The target was the ribonuclease VapC from Bacteria, a toxin of the kind that bacterial toxin–antitoxin systems hold in check. The sequence used may represent one domain of the protein.

Target sequence: MPKTLLDTDILSEYLKGHDRNVIRRAADYARRHGVFTFTSVTVHEIAYGLELKDAPAQLQKALLWLNQNEEITPTAADYLQAATIKATARKQGSIVELPDCLIAAVAIRLGLPLATGNTEDFQAIQRTAVALHIENWRNP

The site considered here was largely helical and rich in basic residues, with target R20, R24, R31 and K61 set around a less polar surface formed by Y14, I23, A27, A30 and W65. Loop residues G17, H18 and V35 bordered it. The binder was a minibinder of 83 residues that met this surface with its first two helices. In the starting model, binder F13 packed on target Y14 and A27, while binder E39, E43 and E47 formed salt bridges with target arginines.

Starting binder sequence: DEDERRETGLAQFFNQAQELLRDYREGLLDDESFEAVVEVVDEIYDEIFSGDLPVSEELARRFRALRAAVREEAARRRRRRRR

Backbone model:
């Protein structure tokens, strides 16, 4: 299994432990690659969710855990590619939001497959950029 | 560098599996999810002790203890249901 960029949905599900396929896939990944790889967009989304819950102890624990892994900061070039993706998707009749477009741009730049359970939005993104490879870790 | 990443990532999985065991004991995790944890812990244990997955001696001892704990909890649930 290759080095893979994890989106927020998969990482959050792994931490909850409610999906046996995600547990299996994440464990197999850790045995081969060790730490997880995700973008600063995912760190933002996890932190936002915990701030919204007023869960400061959980937030501190999550940030310490996330810091042990590989965080990829989107570049200015990633933002520009995300703008192209978003505009092209809109012209094709799909609304995709900046966070997913940024995550896709990072995955394309690094040549990494993207692990996600949200296949519909990323399939819309695929139709704008042919280089994006998606894996659904919620599938067996 | 790669050994350090492996050690860190497997230590993180160990900690997550301990939390899931706690959740299972508290009734917050279903049997199917806990079974997946048991299966993965068994596989990691087998790889560590066959030598196919190099980790520190300390982490190896932790996985041995974790394997025993998850197996014991599964057996305890079956015994309680029978009584």
């Amino acid at each position: 299994m290759p080095k893979t960029l994890l989106d927020t949905d998969i990482l959050s599900e792994y931490l909850k432990g409610h999906d046996r396929n995600v547990i299996r896939r994440a464990a197999d990944y850790a045995r081969r690659h060790g730490v997880f790889t995700f973008t600063s967009v995912t760190v933002h989304e996890i932190a936002y969710g915990l701030e919204l819950k007023d869960a400061p102890a959980q937030l501190q624990k999550a940030l310490l855990w996330l810091n042990q892994n590989e965080e990829i900061t989107p570049t200015a070039a990633d933002y520009l590619q995300a703008a192209t993706i978003k505009a092209t998707a809109r012209k094709q009749g799909s609304i995709v939001e900046l966070p997913d477009c940024l995550i896709a741009a990072v995955a394309i730049r690094l040549g990494l497959p993207l692990a996600t359970g949200n296949t519909e939005d990323f399939q819309a993104i695929q139709r704008t950029a042919v280089a994006l490879h998606i894996e659904n870790w919620r599938n067996p | 560098d790669e050994d350090e990443r492996r050690e860190t990532g497997l230590a993180q999985f160990f900690n997550q599996a301990q939390e899931l065991l706690r959740d299972y004991r508290e009734g917050l995790l279903d049997d199917e999810s806990f079974e997946a944890v048991v299966e993965v812990v068994d596989e990691i244990y087998d790889e560590i002790f066959s030598g196919d997955l190099p980790v520190s001696e300390e982490l190896a001892r932790r996985f041995r203890a974790l394997r025993a704990a998850v197996r014991e909890e599964a057996a305890r649930r079956r015994r309680r249901r029978r009584r």

Both the structures and the effects on binding described below were computed, and none was measured in an experiment. Each candidate was compared with the reference, the best design up to that point.

The first candidate carried E39M, in helix 2. In terms of binding the target, this substitution presumably made the binder inferior to the reference, which was retained. Binder E39 had formed a salt bridge with target R20, whereas M39 made no steady contact with the target. The salt bridge between binder E43 and target R31 was also lost. A likely reason is that an uncharged methionine cannot pair with an arginine.

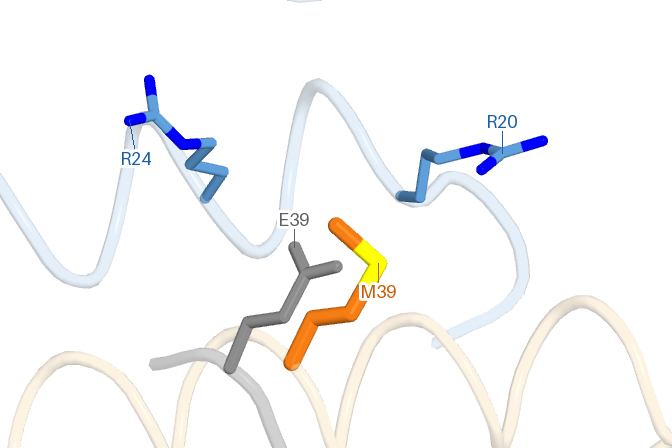
E39M on the binder, with the old side chain in gray, the new one in orange and target residues R20 and R24 in blue. In every panel, a dashed line is a polar contact in that particular model; a bond that most other predictions lack is treated as absent in the text.

The next candidate combined Q12G, in helix 1, with L28M, in the loop after it. In simulations of the complex, this variant was predicted to bind less favorably than the reference, which stayed in place. Binder Q12 had packed on target W65 and Q68 and hydrogen-bonded to Q68 and N69; G12 kept only a marginal contact with Y14. Residue 28 touched target H18 lightly in both versions. The absence of a side chain at position 12 may account for the loss, although the two substitutions were not separated.

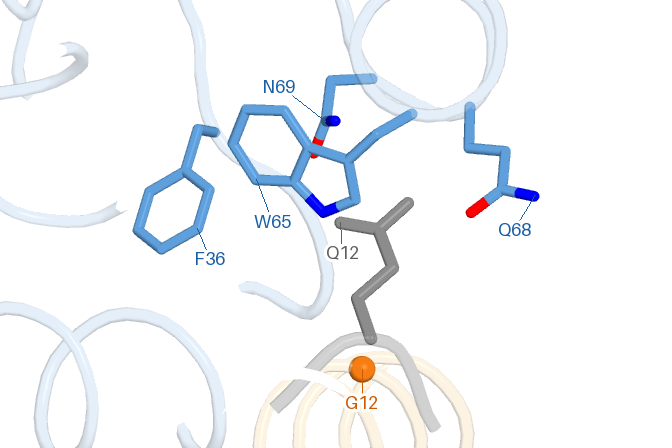
Q12G on the binder, shown with target residues F36, W65, Q68 and N69.

R5E reversed a charge near the start of helix 1. In this model, it appeared to leave the binder much worse at binding the target, and the reference was unchanged. Both the arginine and the glutamate lay only loosely against target H33, G34 and V35, so the listed contacts did not distinguish them. The loss of positive charge is the plainest candidate for a cause.

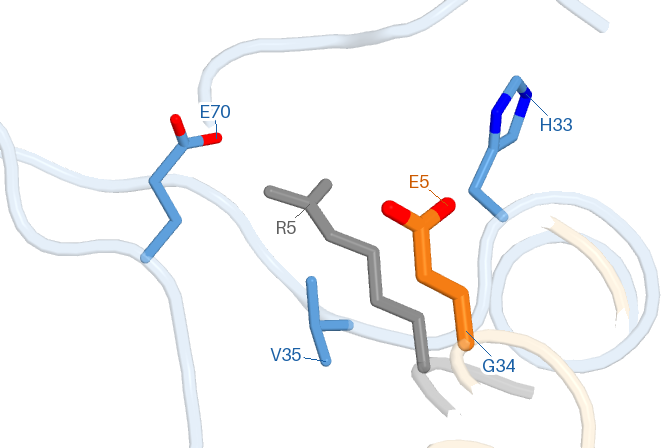
R5E on the binder, shown with target residues H33, G34, V35 and E70.

R5Y placed an aromatic ring at the same position. Once it was adopted, the binder was predicted to hold the target far more loosely, and the reference again stood. Y5 packed on target V35 more firmly than R5 had. That added contact evidently did not compensate, which would be consistent with a need for positive charge here.

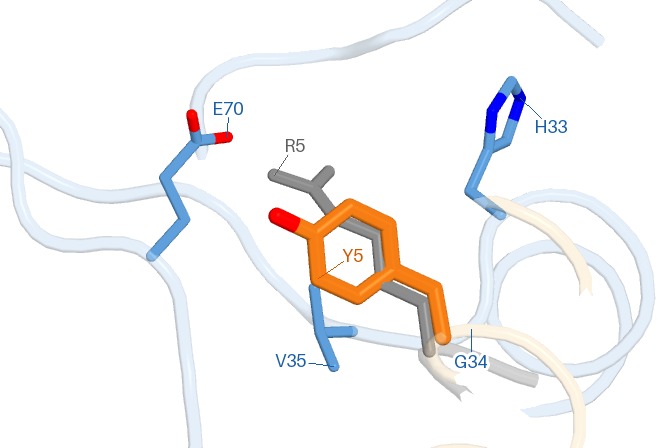
R5Y on the binder, shown with target residues H33, G34, V35 and E70.

L29M changed the loop between helices 1 and 2. In terms of binding the target, it presumably made the binder about on par with the reference, and it was not carried forward. Binder L29 had only grazed target G17 and H18, while M29 packed on G17. Elsewhere, binder R5 gained packing on target H33 and T8 lost its packing on V35. The similar size and hydrophobicity of the two side chains may explain the small effect.

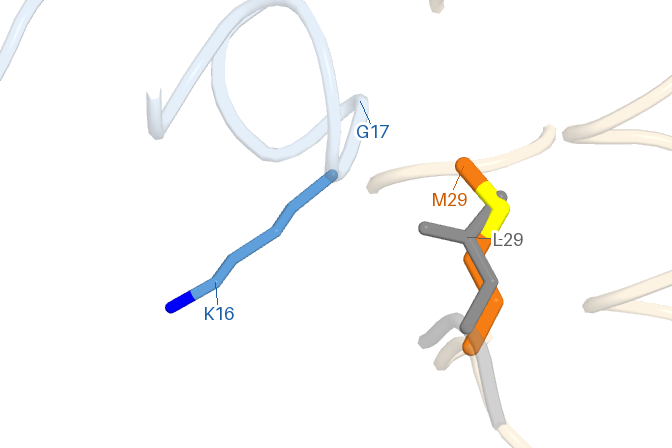
L29M on the binder, with the old binder laid onto the new pose and target residues K16 and G17 shown.

Q12T returned to the middle of helix 1. In simulations of the complex, this variant was predicted to bind much less favorably than the reference, which was kept. T12 still packed on target W65 but lost both the packing on Q68 and the hydrogen bonds to Q68 and N69. Binder Q16 also lost its hydrogen bond to the backbone of target Y14. The shorter side chain probably could not maintain the contact with Q68, though the contacts do not show why the predicted loss exceeded that of the glycine variant.

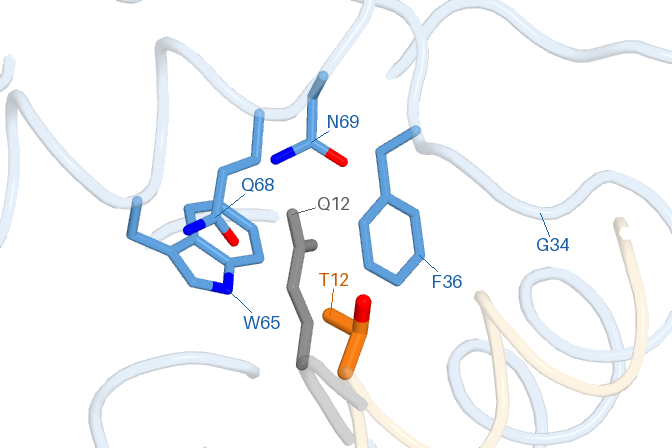
Q12T on the binder, shown with target residues G34, F36, W65, Q68 and N69.

L53Y altered the loop after helix 2. In this model, it appeared to leave the binder worse at binding the target, so the reference did not change. Binder L53 had lain near target R31 with little contact, and Y53 packed on it. At the same time, binder F13 lost its packing on target Y14 and T8 its packing on V35. The larger ring may have gained its own contact at the expense of these others.

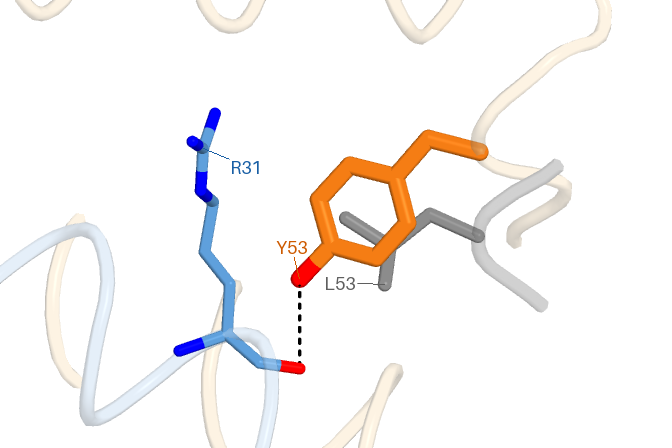
L53Y on the binder, shown with target residue R31.

Q16W introduced a large aromatic residue in helix 1. Once it was adopted, the binder was predicted to bind the target more loosely, and the reference remained. The side chain of binder Q16 had hydrogen-bonded to the backbone of target Y14 and L15 and packed on both residues. W16 kept the Y14 contacts and reached I23, but lost L15; binder F13 also ceased to pack on Y14. The bulk of tryptophan may have been poorly suited to this position.

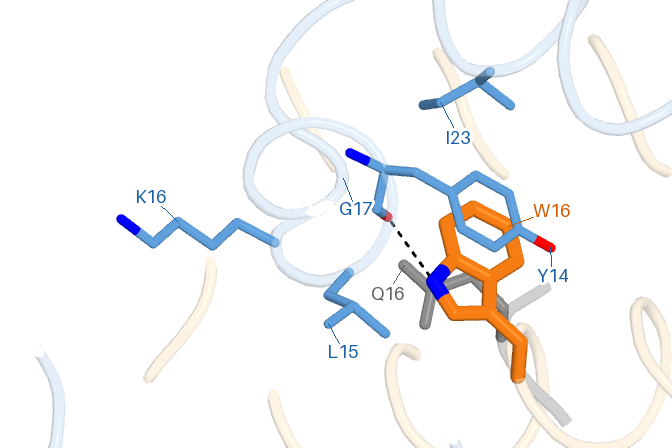
Q16W on the binder, shown with target residues Y14, L15, K16, G17 and I23.

T8K, also in helix 1, exchanged a small polar residue for a long basic one. In terms of binding the target, it presumably made the binder superior to the reference, and the T8K design became the new reference. K8 packed on target V35, as T8 had. Binder R5 gained packing on target H33 and L29 on G17, while E43 lost its salt bridge with R31. These mixed changes do not clearly explain the gain.

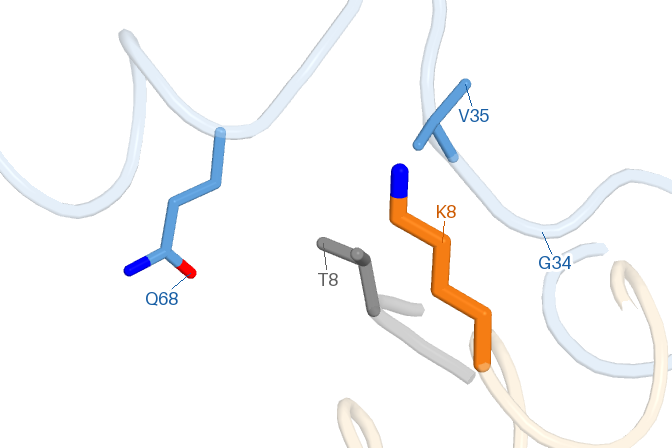
T8K on the binder, shown with target residues G34, V35 and Q68.

R5M was then tested alongside K8. In simulations of the complex, this variant was predicted to bind less favorably than the reference, which was retained. Both R5 and M5 packed on target H33, so the recorded contact was the same. As with the earlier substitutions at this position, the lost positive charge is a reasonable explanation.

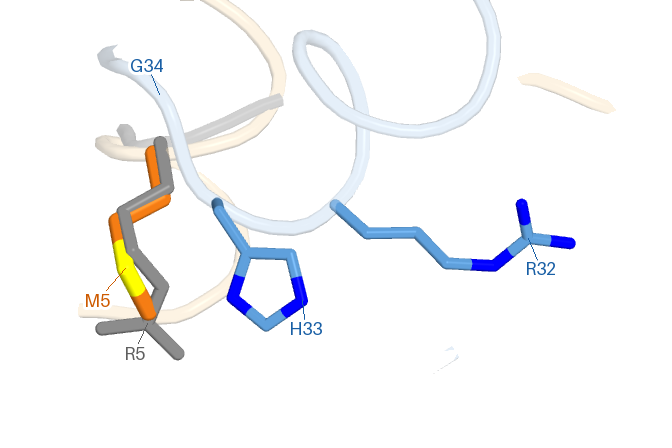
R5M on the binder, shown with target residues R32, H33 and G34.

The following candidate paired R6I with L20A, both in helix 1. In this model, the pair appeared to leave the binder far worse at binding the target, and the reference stood. Previously, binder R6 had lain near target R31 and L20 had packed on G17. The complex was not placed reliably enough for the new contacts to be read. Alanine offers less hydrophobic surface than leucine, which may have contributed, but the share of each substitution is unknown.

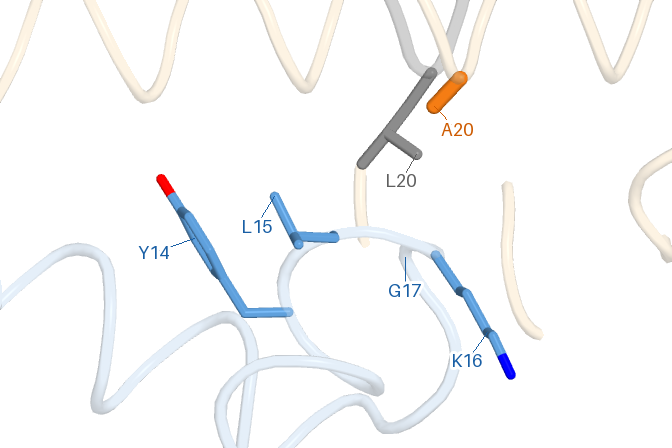
L20A on the binder, shown with target residues Y14, L15, K16 and G17.

L20W was next combined with S33N, in helix 2. Once both were adopted, the binder was predicted to bind the target more tightly, and both were carried into the new reference. W20 packed on target Y14, G17 and I23, with a side-chain hydrogen bond to the backbone of Y14. N33 packed on H18 and D19 and hydrogen-bonded to the backbone of H18 and R20, where S33 had reached only that of G17. Binder R5 now formed a salt bridge with target E70, although E39 lost its own with R20. The larger side chains plausibly provided more contact, but their contributions cannot be divided.

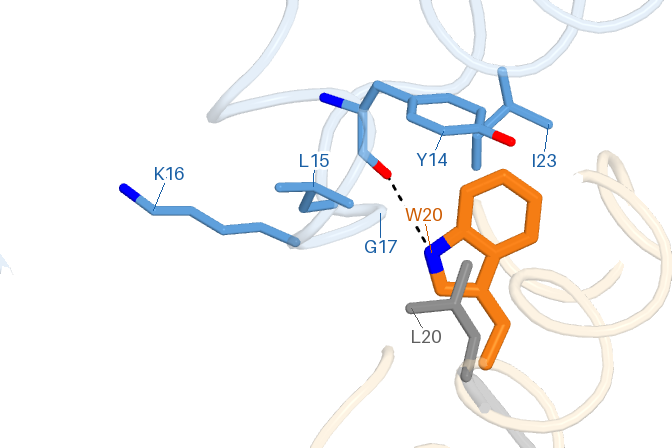
L20W on the binder, shown with target residues Y14, L15, K16, G17 and I23.

R62K concerned helix 3. In terms of binding the target, it presumably made the binder roughly on par with the reference, which was not replaced. Neither side chain made steady contact with the target, and both are positively charged, which fits the small effect.

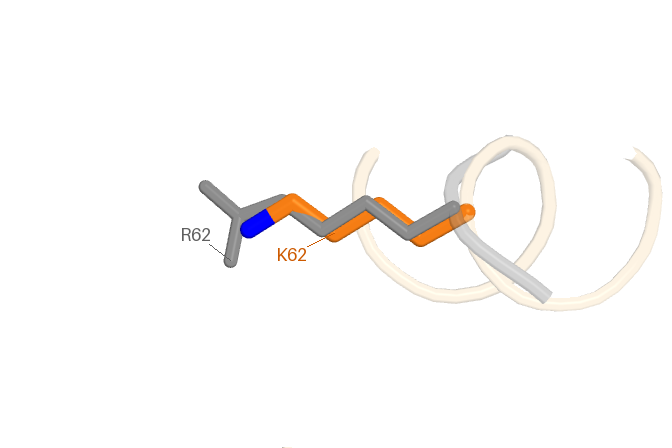
R62K on the binder, with no target residue close enough to be drawn.

E19M, in helix 1, was joined with A36M, in helix 2. In simulations of the complex, this variant was predicted to bind about as favorably as the reference, which was kept. Binder E19 lost its salt bridge with target K61, and M19 made no steady contact. M36 packed on target R20, I23 and R24, where A36 had packed on R20 alone. The added packing may have offset the lost charge pair, but neither substitution was tested separately.

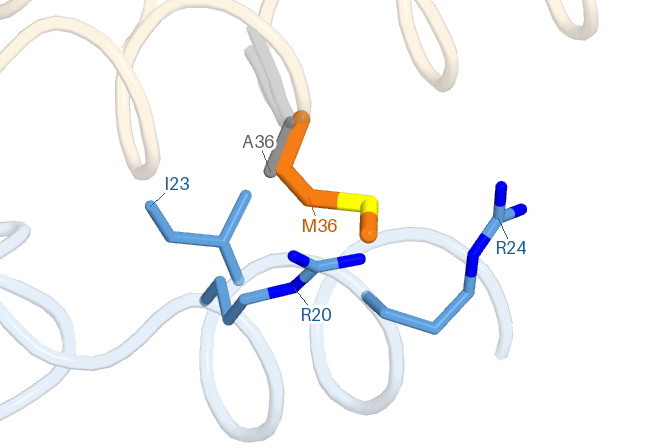
A36M on the binder, shown with target residues R20, I23 and R24.

Q12L replaced the glutamine of helix 1 with a hydrophobic residue. In this model, it appeared to leave the binder better at binding the target, and it joined the reference. L12 still packed on target Q68 but gave up the packing on W65 and the hydrogen bond to N69. Binder F13 gained packing on A30. Leucine is long enough to keep the Q68 contact and carries no polar group to satisfy, which may partly explain the gain.

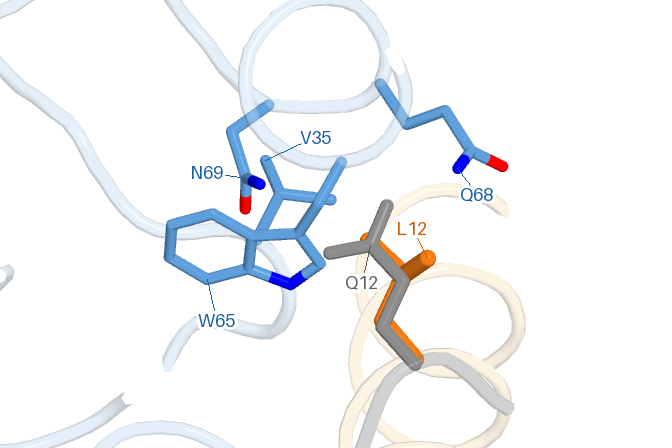
Q12L on the binder, shown with target residues V35, W65, Q68 and N69.

The last candidate joined Q16V, in helix 1, with A36I, in helix 2. Once both were adopted, the binder was predicted to bind the target far more loosely, and the reference was unchanged. V16 packed on target Y14 and W65 but lost L15, while I36 added I23 to the existing contact with R20. The salt bridge between binder R5 and target E70 also disappeared. Its loss may have contributed, though the effects of the two substitutions cannot be separated.

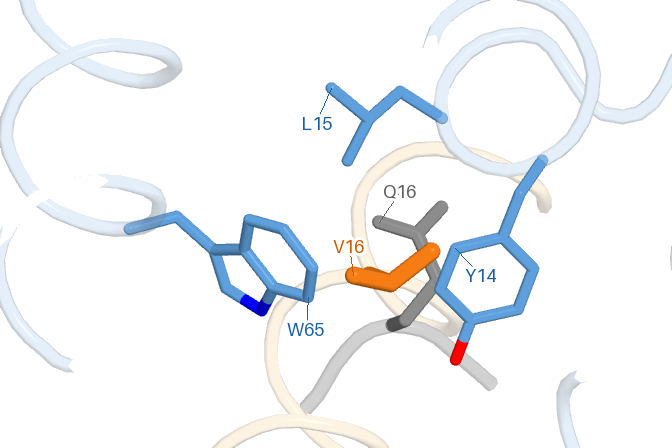
Q16V on the binder, shown with target residues Y14, L15 and W65.

The best design overall was therefore the reference carrying T8K, L20W, S33N and Q12L, predicted to bind far better than the starting binder.

Final binder sequence: DEDERREKGLALFFNQAQEWLRDYREGLLDDENFEAVVEVVDEIYDEIFSGDLPVSEELARRFRALRAAVREEAARRRRRRRR

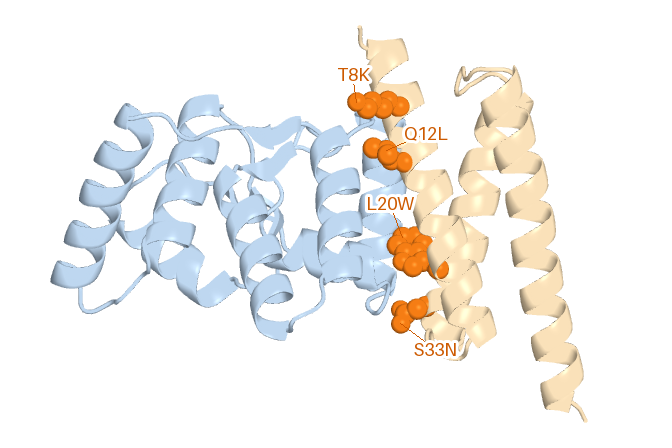
The whole final complex, with the target in pale blue, the binder in pale orange and the side chains that differ from the start as orange spheres.

Taken together, the predictions favor a binder that combines a hydrophobic centre with charges matched to the target's own. At binder position 5 they favor arginine, which in the final model paired with target E70; glutamate, tyrosine and methionine all fared worse. Position 8 favored lysine over threonine, for reasons the contacts leave open. At position 12, leucine was preferred to glutamine, and glycine and threonine, which both lost contact with target Q68, are best avoided. Position 16 favored glutamine beside target Y14 and L15: tryptophan was unfavorable, as was valine when combined with A36I.

A large aromatic residue at position 20, against target Y14, G17 and I23, and asparagine at position 33, near H18 and D19, were favored as a pair. Binder F13 was never varied, but it packed on target Y14, A27 and A30 in the final model. Acidic residues on helix 2 suit the target's arginines, and the clearest evidence is the predicted cost of removing E39. The salt bridge from E19 to target K61 may be less critical, since its loss was tolerated alongside A36M. Larger residues at position 36 remain unresolved, and new contacts at the edge, such as that of Y53 with target R31, should not be bought at the expense of the centre.